# Side-chain replacements in a minibinder against a DUF7793 protein

The starting design is a 94-residue minibinder set against a DUF7793 domain-containing protein from Bacteroidota.

Target: MSIYPNFKLCKTFPYGSIYKHDTRNIAMVVYAVDATIDLEEAQQIVQEVKSIVDINKNLFGVTMTLKGSTATEKARNFFANDKFSQEITKAMALVIHQLPQRLMLKIYLKFNKPKSPIKAFKSLSSAMNWINTIEHSLIKEHDEIYS

Starting design: SKKKQEKVAEKGVGNVLDIIEEYGMTAEEVYDIIEEFLKEEGFDIKEFKFLEPFKRLKKAGDDKEAMFAAAREVLLIATLEDIANDPNFDKLDN

Predicted structure:
């Protein structure tokens, strides 16, 4: 049984692990303690997430950052410009446990406007509640278009 | 331990300072974003421990060394308090 309820472990790397929700089209990436995500790691993450999700359904992402993990400028630029991350993924919830990491996100968002919703949370539970809200909003928008 | 908490805080704050430098933020921008952020996180920024370093940050102007030193002090105070109040701090290392 996975240590994250309703998520199954799919892949483990030295810098982190990738999980898939048991029944929903949700991928979760957990960055390891003190991991530094550079360009190569960022590219590998996207490749692996693509291999475990259904790109023909609404896809949601969760990223959990453990103590001391960070992304380099090259990795951040890759995620900001990557079509899968920005356009195919409908929303990204960031579970960020450390105060400086949450401030880094606030600074990033001051200088970069994401194409899809992205939001920080202190817990997986609150992140999942937010994803549910976005998912329900997408269903309502679809009904309005075809009504 | 206290030494582990200080090491984690210093690394995290250092990463923030690196990004502030990367984006070329002015002292005014740094003051505004840190003040807004700490309020959102539930800190009382009027507490005496924040008063002096926030004054130095506000007055840094074009003095980048003063700006980074003041920002570092504010962020270390807040980060160490956040760590000390986190009952799961040691559990997240696993």
């Amino acid at each position: 049984m996975s240590i994250y309820p309703n998520f199954k472990l799919c892949k483990t790397f030295p810098y982190g692990s990738i999980y898939k929700h048991d029944t929903r089209n949700i991928a979760m990436v957990v960055y390891a303690v003190d991991a530094t995500i550079d360009l190569e790691e960022a590219q590998q993450i996207v490749q692996e997430v693509k291999s475990i999700v259904d790109i023909n359904k609404n896809l949601f992402g969760v990223t959990m950052t453990l103590k001391g993990s960070t992304a380099t400028e090259k990795a951040r630029n890759f995620f900001a410009n990557d079509k899968f991350s920005q356009e195919i993924t409908k929303a990204m919830a960031l579970v960020i446990h450390q105060l400086p990491q949450r401030l880094m996100l606030k600074i990033y968002l001051k200088f970069n406007k994401p194409k899809s919703p992205i939001k920080a949370f202190k817990s997986l539970s609150s992140a999942m509640n937010w994803i549910n809200t976005i998912e329900h909003s997408l269903i309502k928008e679809h009904d309005e278009i075809y009504s | 331990s206290k030494k582990k908490q200080e090491k984690v805080a210093e690394k995290g704050v250092g990463n923030v300072l690196d990004i502030i430098e990367e984006y070329g933020m002015t002292a005014e921008e740094v003051y505004d974003i840190i003040e807004e952020f700490l309020k959102e996180e539930g800190f009382d920024i009027k507490e005496f421990k924040f008063l002096e370093p926030f004054k130095r940050l506000k007055k840094a102007g074009d003095d980048k060394e003063a700006m980074f030193a003041a920002a570092r002090e504010v962020l270390l105070i807040a980060t160490l308090e956040d760590i000390a109040n986190d009952p799961n701090f040691d559990k997240l290392d696993n």

Binder helices 1, 2 and 4 gather around the target's helical stretch from Leu99 to Phe111, which offers nonpolar side chains interspersed with lysine and arginine. Helix 1 also reaches target Asp34, Glu73 and Arg76, and the binder's C-terminal loop lies against target Lys67 and His97.

All structures and changes in binding described here come from computation, not measurement. Each design is compared with the template, the best design up to that point. Replacements always refer to the binder.

## 1. K39E/T79S/D82E

The predicted effect of K39E/T79S/D82E on binding is neutral. Glu82 adds a salt bridge to target Arg102 and a hydrogen bond to the backbone of Leu99, without evident benefit. Ser79 meets target Pro100 as threonine does, and position 39 has no lasting partner either way. The starting design remains the template.

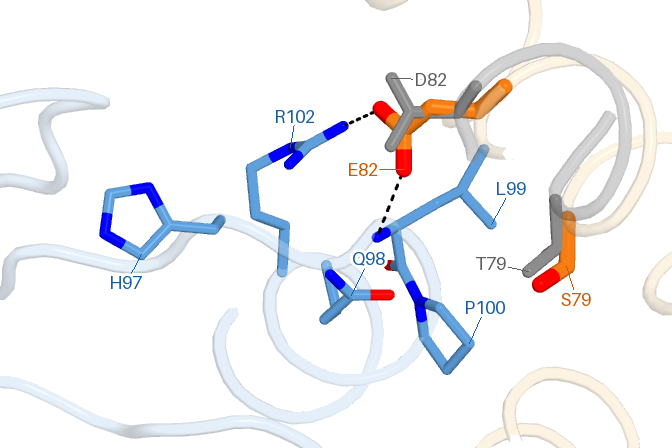
D82E and T79S near target Leu99, Pro100 and Arg102, with old side chains gray, new ones orange and target residues blue. Dashes in these pictures mark polar contacts in a single prediction; the text counts only contacts that most of the models share.

## 2. I19M/L92Q

Were the binder to take on I19M/L92Q, the expected result would be improved binding. Met19 keeps isoleucine's contacts with target Arg76, Met104 and Ile107, and its longer, flexible side chain also reaches Tyr108. Gln92 stays against target His97 while adding contact with Lys67 and a hydrogen bond to Gln98. Either replacement could be responsible, and both enter the template.

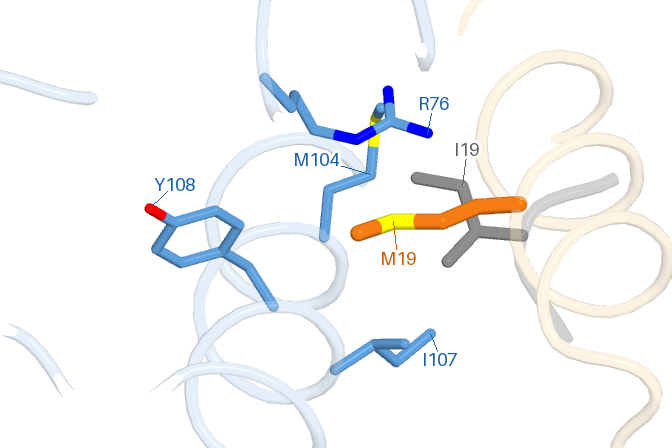
I19M among target Arg76, Met104, Ile107 and Tyr108.

## 3. Y23F/I33L

Y23F/I33L leaves predicted binding essentially unchanged. Phe23 still rests against target Ile107 and Phe111 but lacks the hydroxyl that bonds to Asn112, suggesting that this bond contributes little. Leu33, similar in size to isoleucine, stays beside target Lys106 and Ile107 and trades Lys110 for Leu103. The template stands.

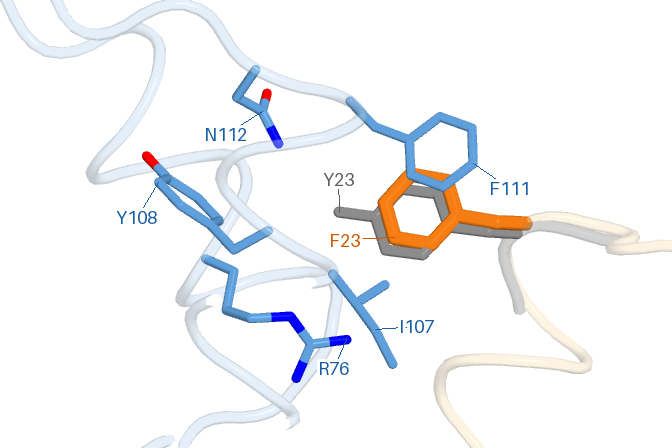
Y23F beside target Ile107, Phe111 and Asn112.

## 4. M19L/E22K/D86Q

M19L/E22K/D86Q is expected to lower affinity for the target. The shorter Leu19 no longer reaches target Arg76 or Tyr108. Lys22 turns a like-charge encounter with target Glu73 into a salt bridge but gives up the bridge to Arg76, and binder Lys11 loses its own to target Asp34. These losses apparently outweigh the gains, including a hydrogen bond from Gln86 to the target's His97 backbone. The design is set aside.

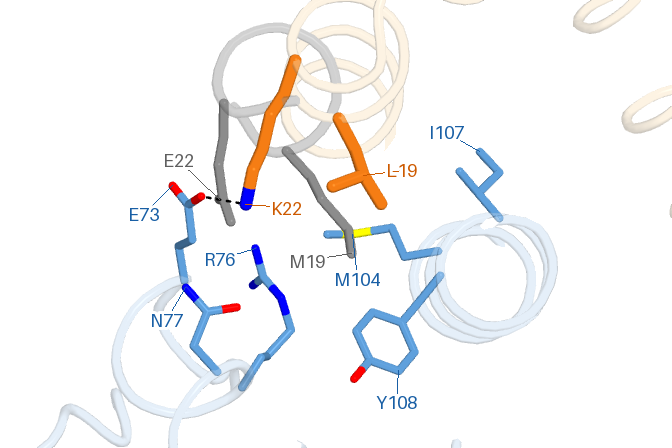
M19L and E22K near target Glu73, Arg76, Met104 and Tyr108.

## 5. Y23I/E36W

It would seem from the model that Y23I/E36W leaves affinity where it was. Ile23 retains target Phe111 but loses Ile107 and Asn112. Trp36 lies along target Lys106 without glutamate's salt bridge. Binder Ile20 regains contact with target Ile107, which may partly compensate. Neither replacement is kept.

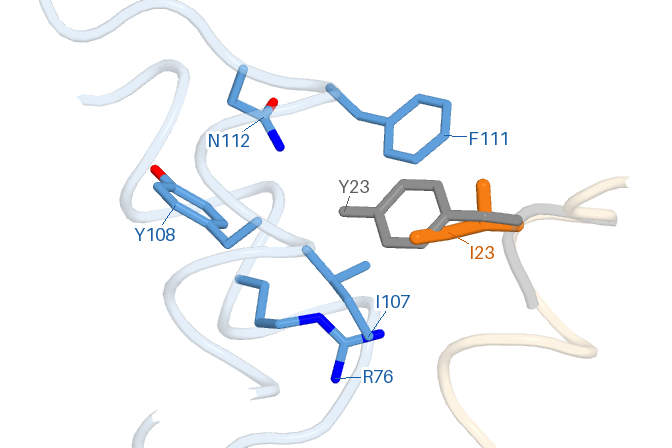
Y23I near target Ile107, Phe111 and Asn112.

## 6. K11Q/E36L/F37A

The computed effect of K11Q/E36L/F37A is neutral. Gln11 only grazes target Asp34 and Gly68, Leu36 cannot pair by charge with Lys106, and Ala37 gives up the ring's contacts with Leu99, Arg102 and Leu103. Elsewhere, binder Glu29 bridges to target Lys110 and binder Ile33 reaches Leu103, but the contacts do not fully explain such tolerance. The template is unchanged.

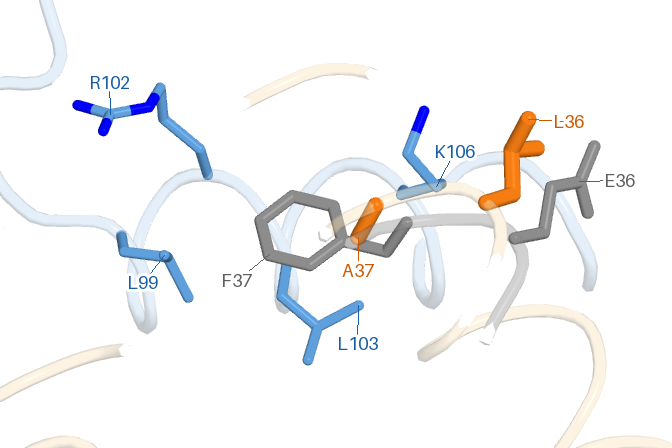
F37A and E36L facing target Leu99, Arg102, Leu103 and Lys106.

## 7. N15E/E22G/Y23F

With N15E/E22G/Y23F, the predicted result is weaker binding. Gly22 removes the salt bridge to target Arg76 and may also destabilize helix 1. Glu15 exchanges contact with target Thr70 for a hydrogen bond to Gln101, while binder Lys11 disengages from target Asp34. Phe23 again lacks the bond to target Asn112, but its tolerance in design 3 makes the other replacements likelier causes. None is retained.

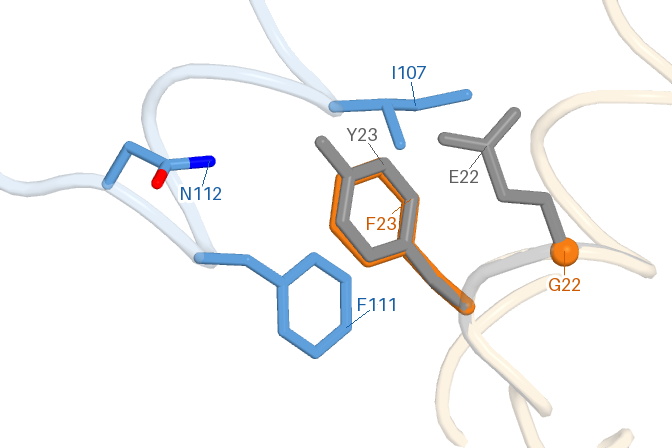
Y23F and E22G, with the old binder superposed on the new pose, shown with target Ile107, Phe111 and Asn112.

## 8. K7R/I20F/E41Q

K7R/I20F/E41Q strengthens predicted binding. Arg7 forms a salt bridge with target Asp34, where lysine has no steady partner. The larger Phe20 settles against target Ile107, which isoleucine only brushes. Gln41 replaces a salt bridge to target Arg102 with a hydrogen bond. Binder Gln92 also shifts its hydrogen bonding from target Gln98 to Lys67. The contributions cannot be separated, and all three replacements join the template.

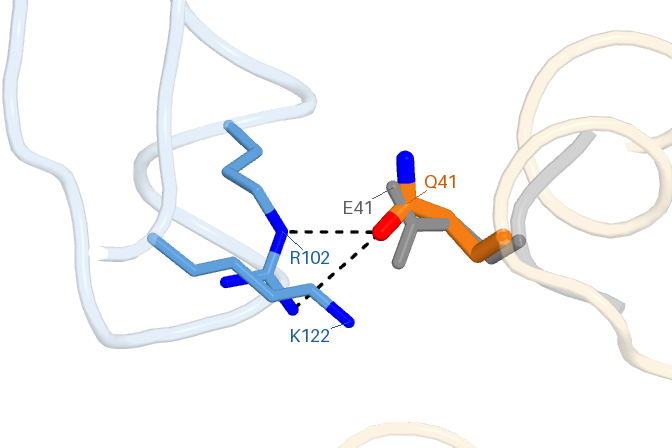
E41Q near target Arg102 and Lys122.

## 9. E22R/E36P/D82A

E22R/E36P/D82A is expected to reduce affinity. Arg22, like lysine earlier, pairs with target Glu73 at the expense of Arg76. Pro36 loses the salt bridge to target Lys106 and probably strains helix 2. In this template, Asp82 bonds to target Arg102 and the Leu99 backbone, and alanine can do neither. Removing these acids from a basic surface plausibly explains the decline. The template stands.

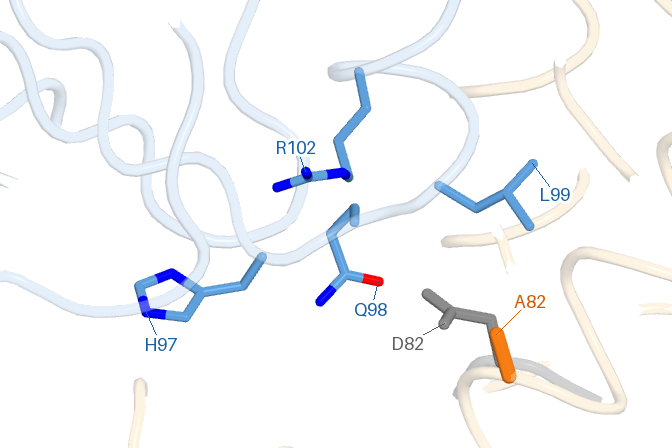
D82A beside target Leu99 and Arg102.

## 10. K11Y/E36Y/F37L

K11Y/E36Y/F37L appears to leave computed affinity lower. Tyr11 trades the salt bridge with target Asp34 for a hydrogen bond to Thr36. Tyr36 loses the charge pairing with target Lys106, and Leu37 no longer touches Arg102. Design 6 tolerates similar losses, so they are an incomplete explanation. The binder's C-terminal loop also loses hydrogen bonds to target Lys67 and Val33, which may matter. The design is dropped.

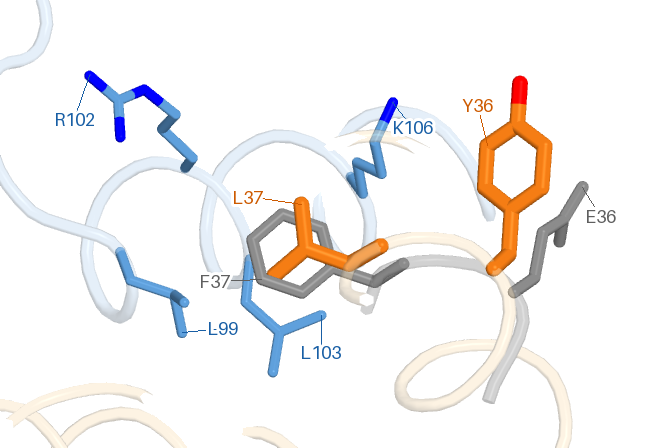
F37L and E36Y alongside target Leu99, Arg102, Leu103 and Lys106.

## 11. V13F/E29D/L75E

The predicted effect of V13F/E29D/L75E is strongly detrimental. Glu75 places a carboxylate against nonpolar target Leu103, where leucine provides a hydrophobic match. The cost of shielding that charge from water is a likely cause, though it is not isolated. Positions 13 and 29 have marginal target contact at most, before and after, although the bulky Phe13 could disturb the binder's own core. Nothing is carried forward.

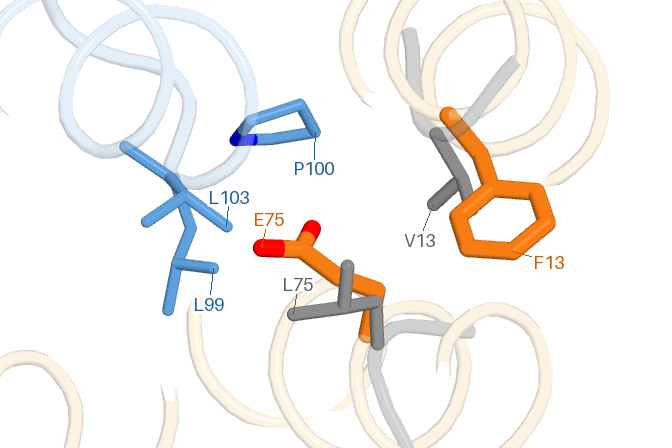
L75E and V13F near target Leu99, Pro100 and Leu103.

## 12. V8S/E22D

Were the binder to adopt V8S/E22D, no real change in binding would be expected. Asp22 preserves the salt bridge to target Arg76 and stays near Glu73, suggesting that charge matters more than length here. Ser8 adds a hydrogen bond to target Gln98, while binder Lys11 loses those to the target backbone. The template is retained.

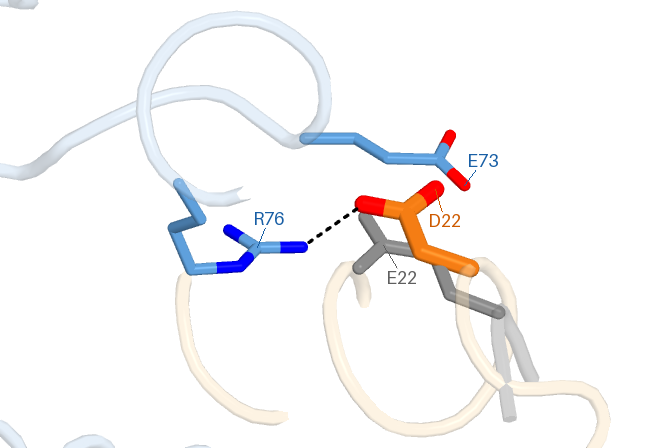
E22D with target Glu73 and Arg76.

## 13. N15Y/I33F/E40R

N15Y/I33F/E40R greatly weakens predicted binding. Arg40 sets a positive charge beside target Lys106, turning a salt bridge into likely repulsion. Phe33 touches target Lys110 but loses Ile107, which both isoleucine and leucine reach, so the ring may fit poorly. Tyr15 keeps asparagine's target partners, Thr70 and Met104. The charge reversal and lost packing are plausible joint causes, and the design is discarded.

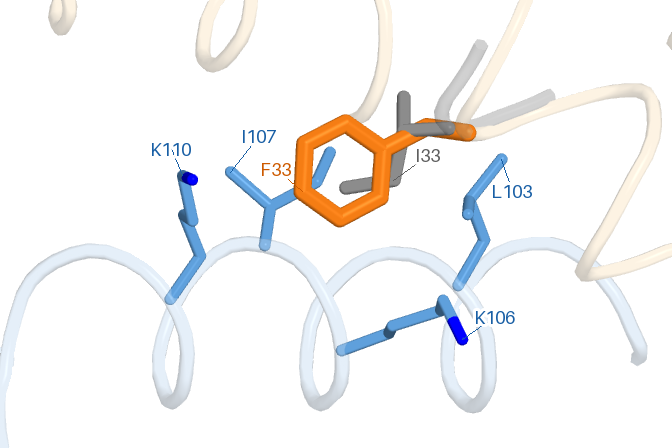
I33F near target Lys106, Ile107 and Lys110.

## 14. M19Q/F37L/F89Y

M19Q/F37L/F89Y is expected to lower affinity. Gln19 hydrogen-bonds to the backbone of target Met104 but loses Tyr108 and brings a polar amide into largely nonpolar surroundings. Leu37 again misses target Arg102. Tyr89 reproduces phenylalanine's contacts with target Lys67, although nearby binder Gln92 loses a hydrogen bond to that residue. The template stays as it is.

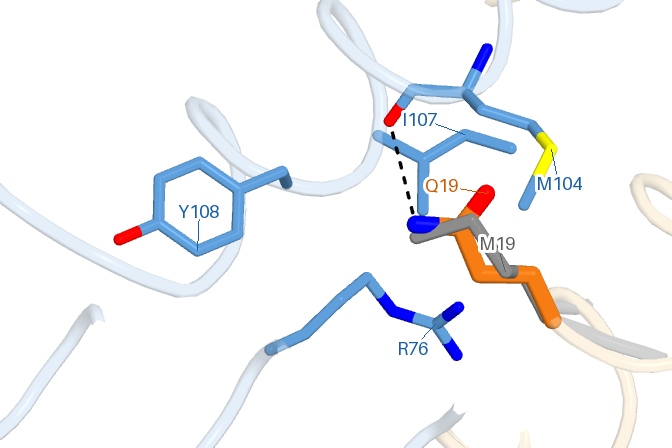
M19Q among target Arg76, Met104, Ile107 and Tyr108.

## 15. K11L/M19Q

The model suggests that K11L/M19Q leaves affinity lower. Leu11 cannot make lysine's polar contacts with target Asp34 and Gly68 and finds no substitute. Gln19 again bonds to the target's Met104 backbone, this time losing both Arg76 and Tyr108. Its presence in two designs with weaker predicted binding suggests that methionine suits the site better. Neither replacement is adopted.

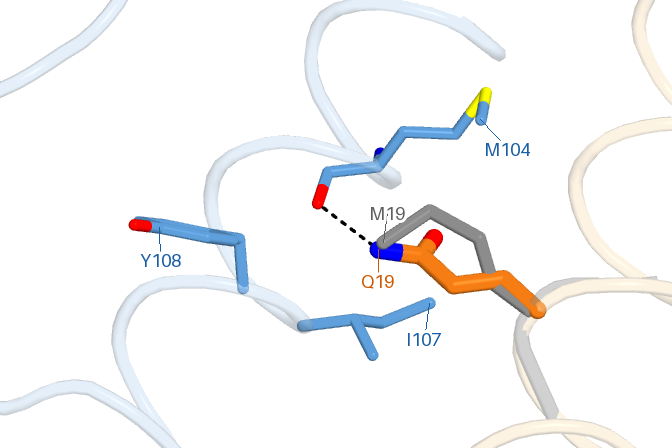
M19Q near target Met104, Ile107 and Tyr108, with the old binder overlaid on the new pose.

## The final design and what the target favors

Design 8 is the best overall, carrying K7R/I19M/I20F/E41Q/L92Q. Its interface is modelled with confidence, and its predicted binding is far better than that of the starting design.

Final design: SKKKQERVAEKGVGNVLDMFEEYGMTAEEVYDIIEEFLKEQGFDIKEFKFLEPFKRLKKAGDDKEAMFAAAREVLLIATLEDIANDPNFDKQDN

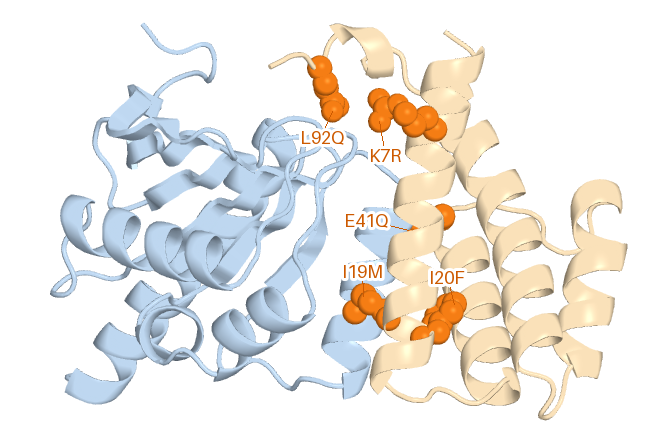
The final complex, with the target pale blue, the binder pale orange and side chains that differ from the start shown as orange spheres.

Because replacements are made in groups, preferences at single positions remain inferences. The predictions favor nonpolar coverage of target Leu103, Met104, Ile107 and Tyr108. On the binder, this means a long, flexible methionine at 19, phenylalanine at 20, isoleucine or leucine at 33 and leucine at 75.

Around this patch, they favor complementary charges: an acid at binder position 22 for target Arg76, Glu40 for Lys106, Asp82 for Arg102, and Arg7 with Lys11 for Asp34. Glutamines at binder positions 41 and 92 supply hydrogen bonds to target Arg102 and Lys67. Positions 23 and 36 tolerate several side chains, while the evidence at 11 and 37 is mixed.

The predictions most strongly disfavor the designs that put a charge against target Leu103, or a positive residue beside Lys106 together with a ring at binder position 33. They also argue against leucine or glutamine at 19, a basic residue at 22, and glycine or proline within the contacting helices. An added hydrogen bond or salt bridge does not reliably improve predicted binding.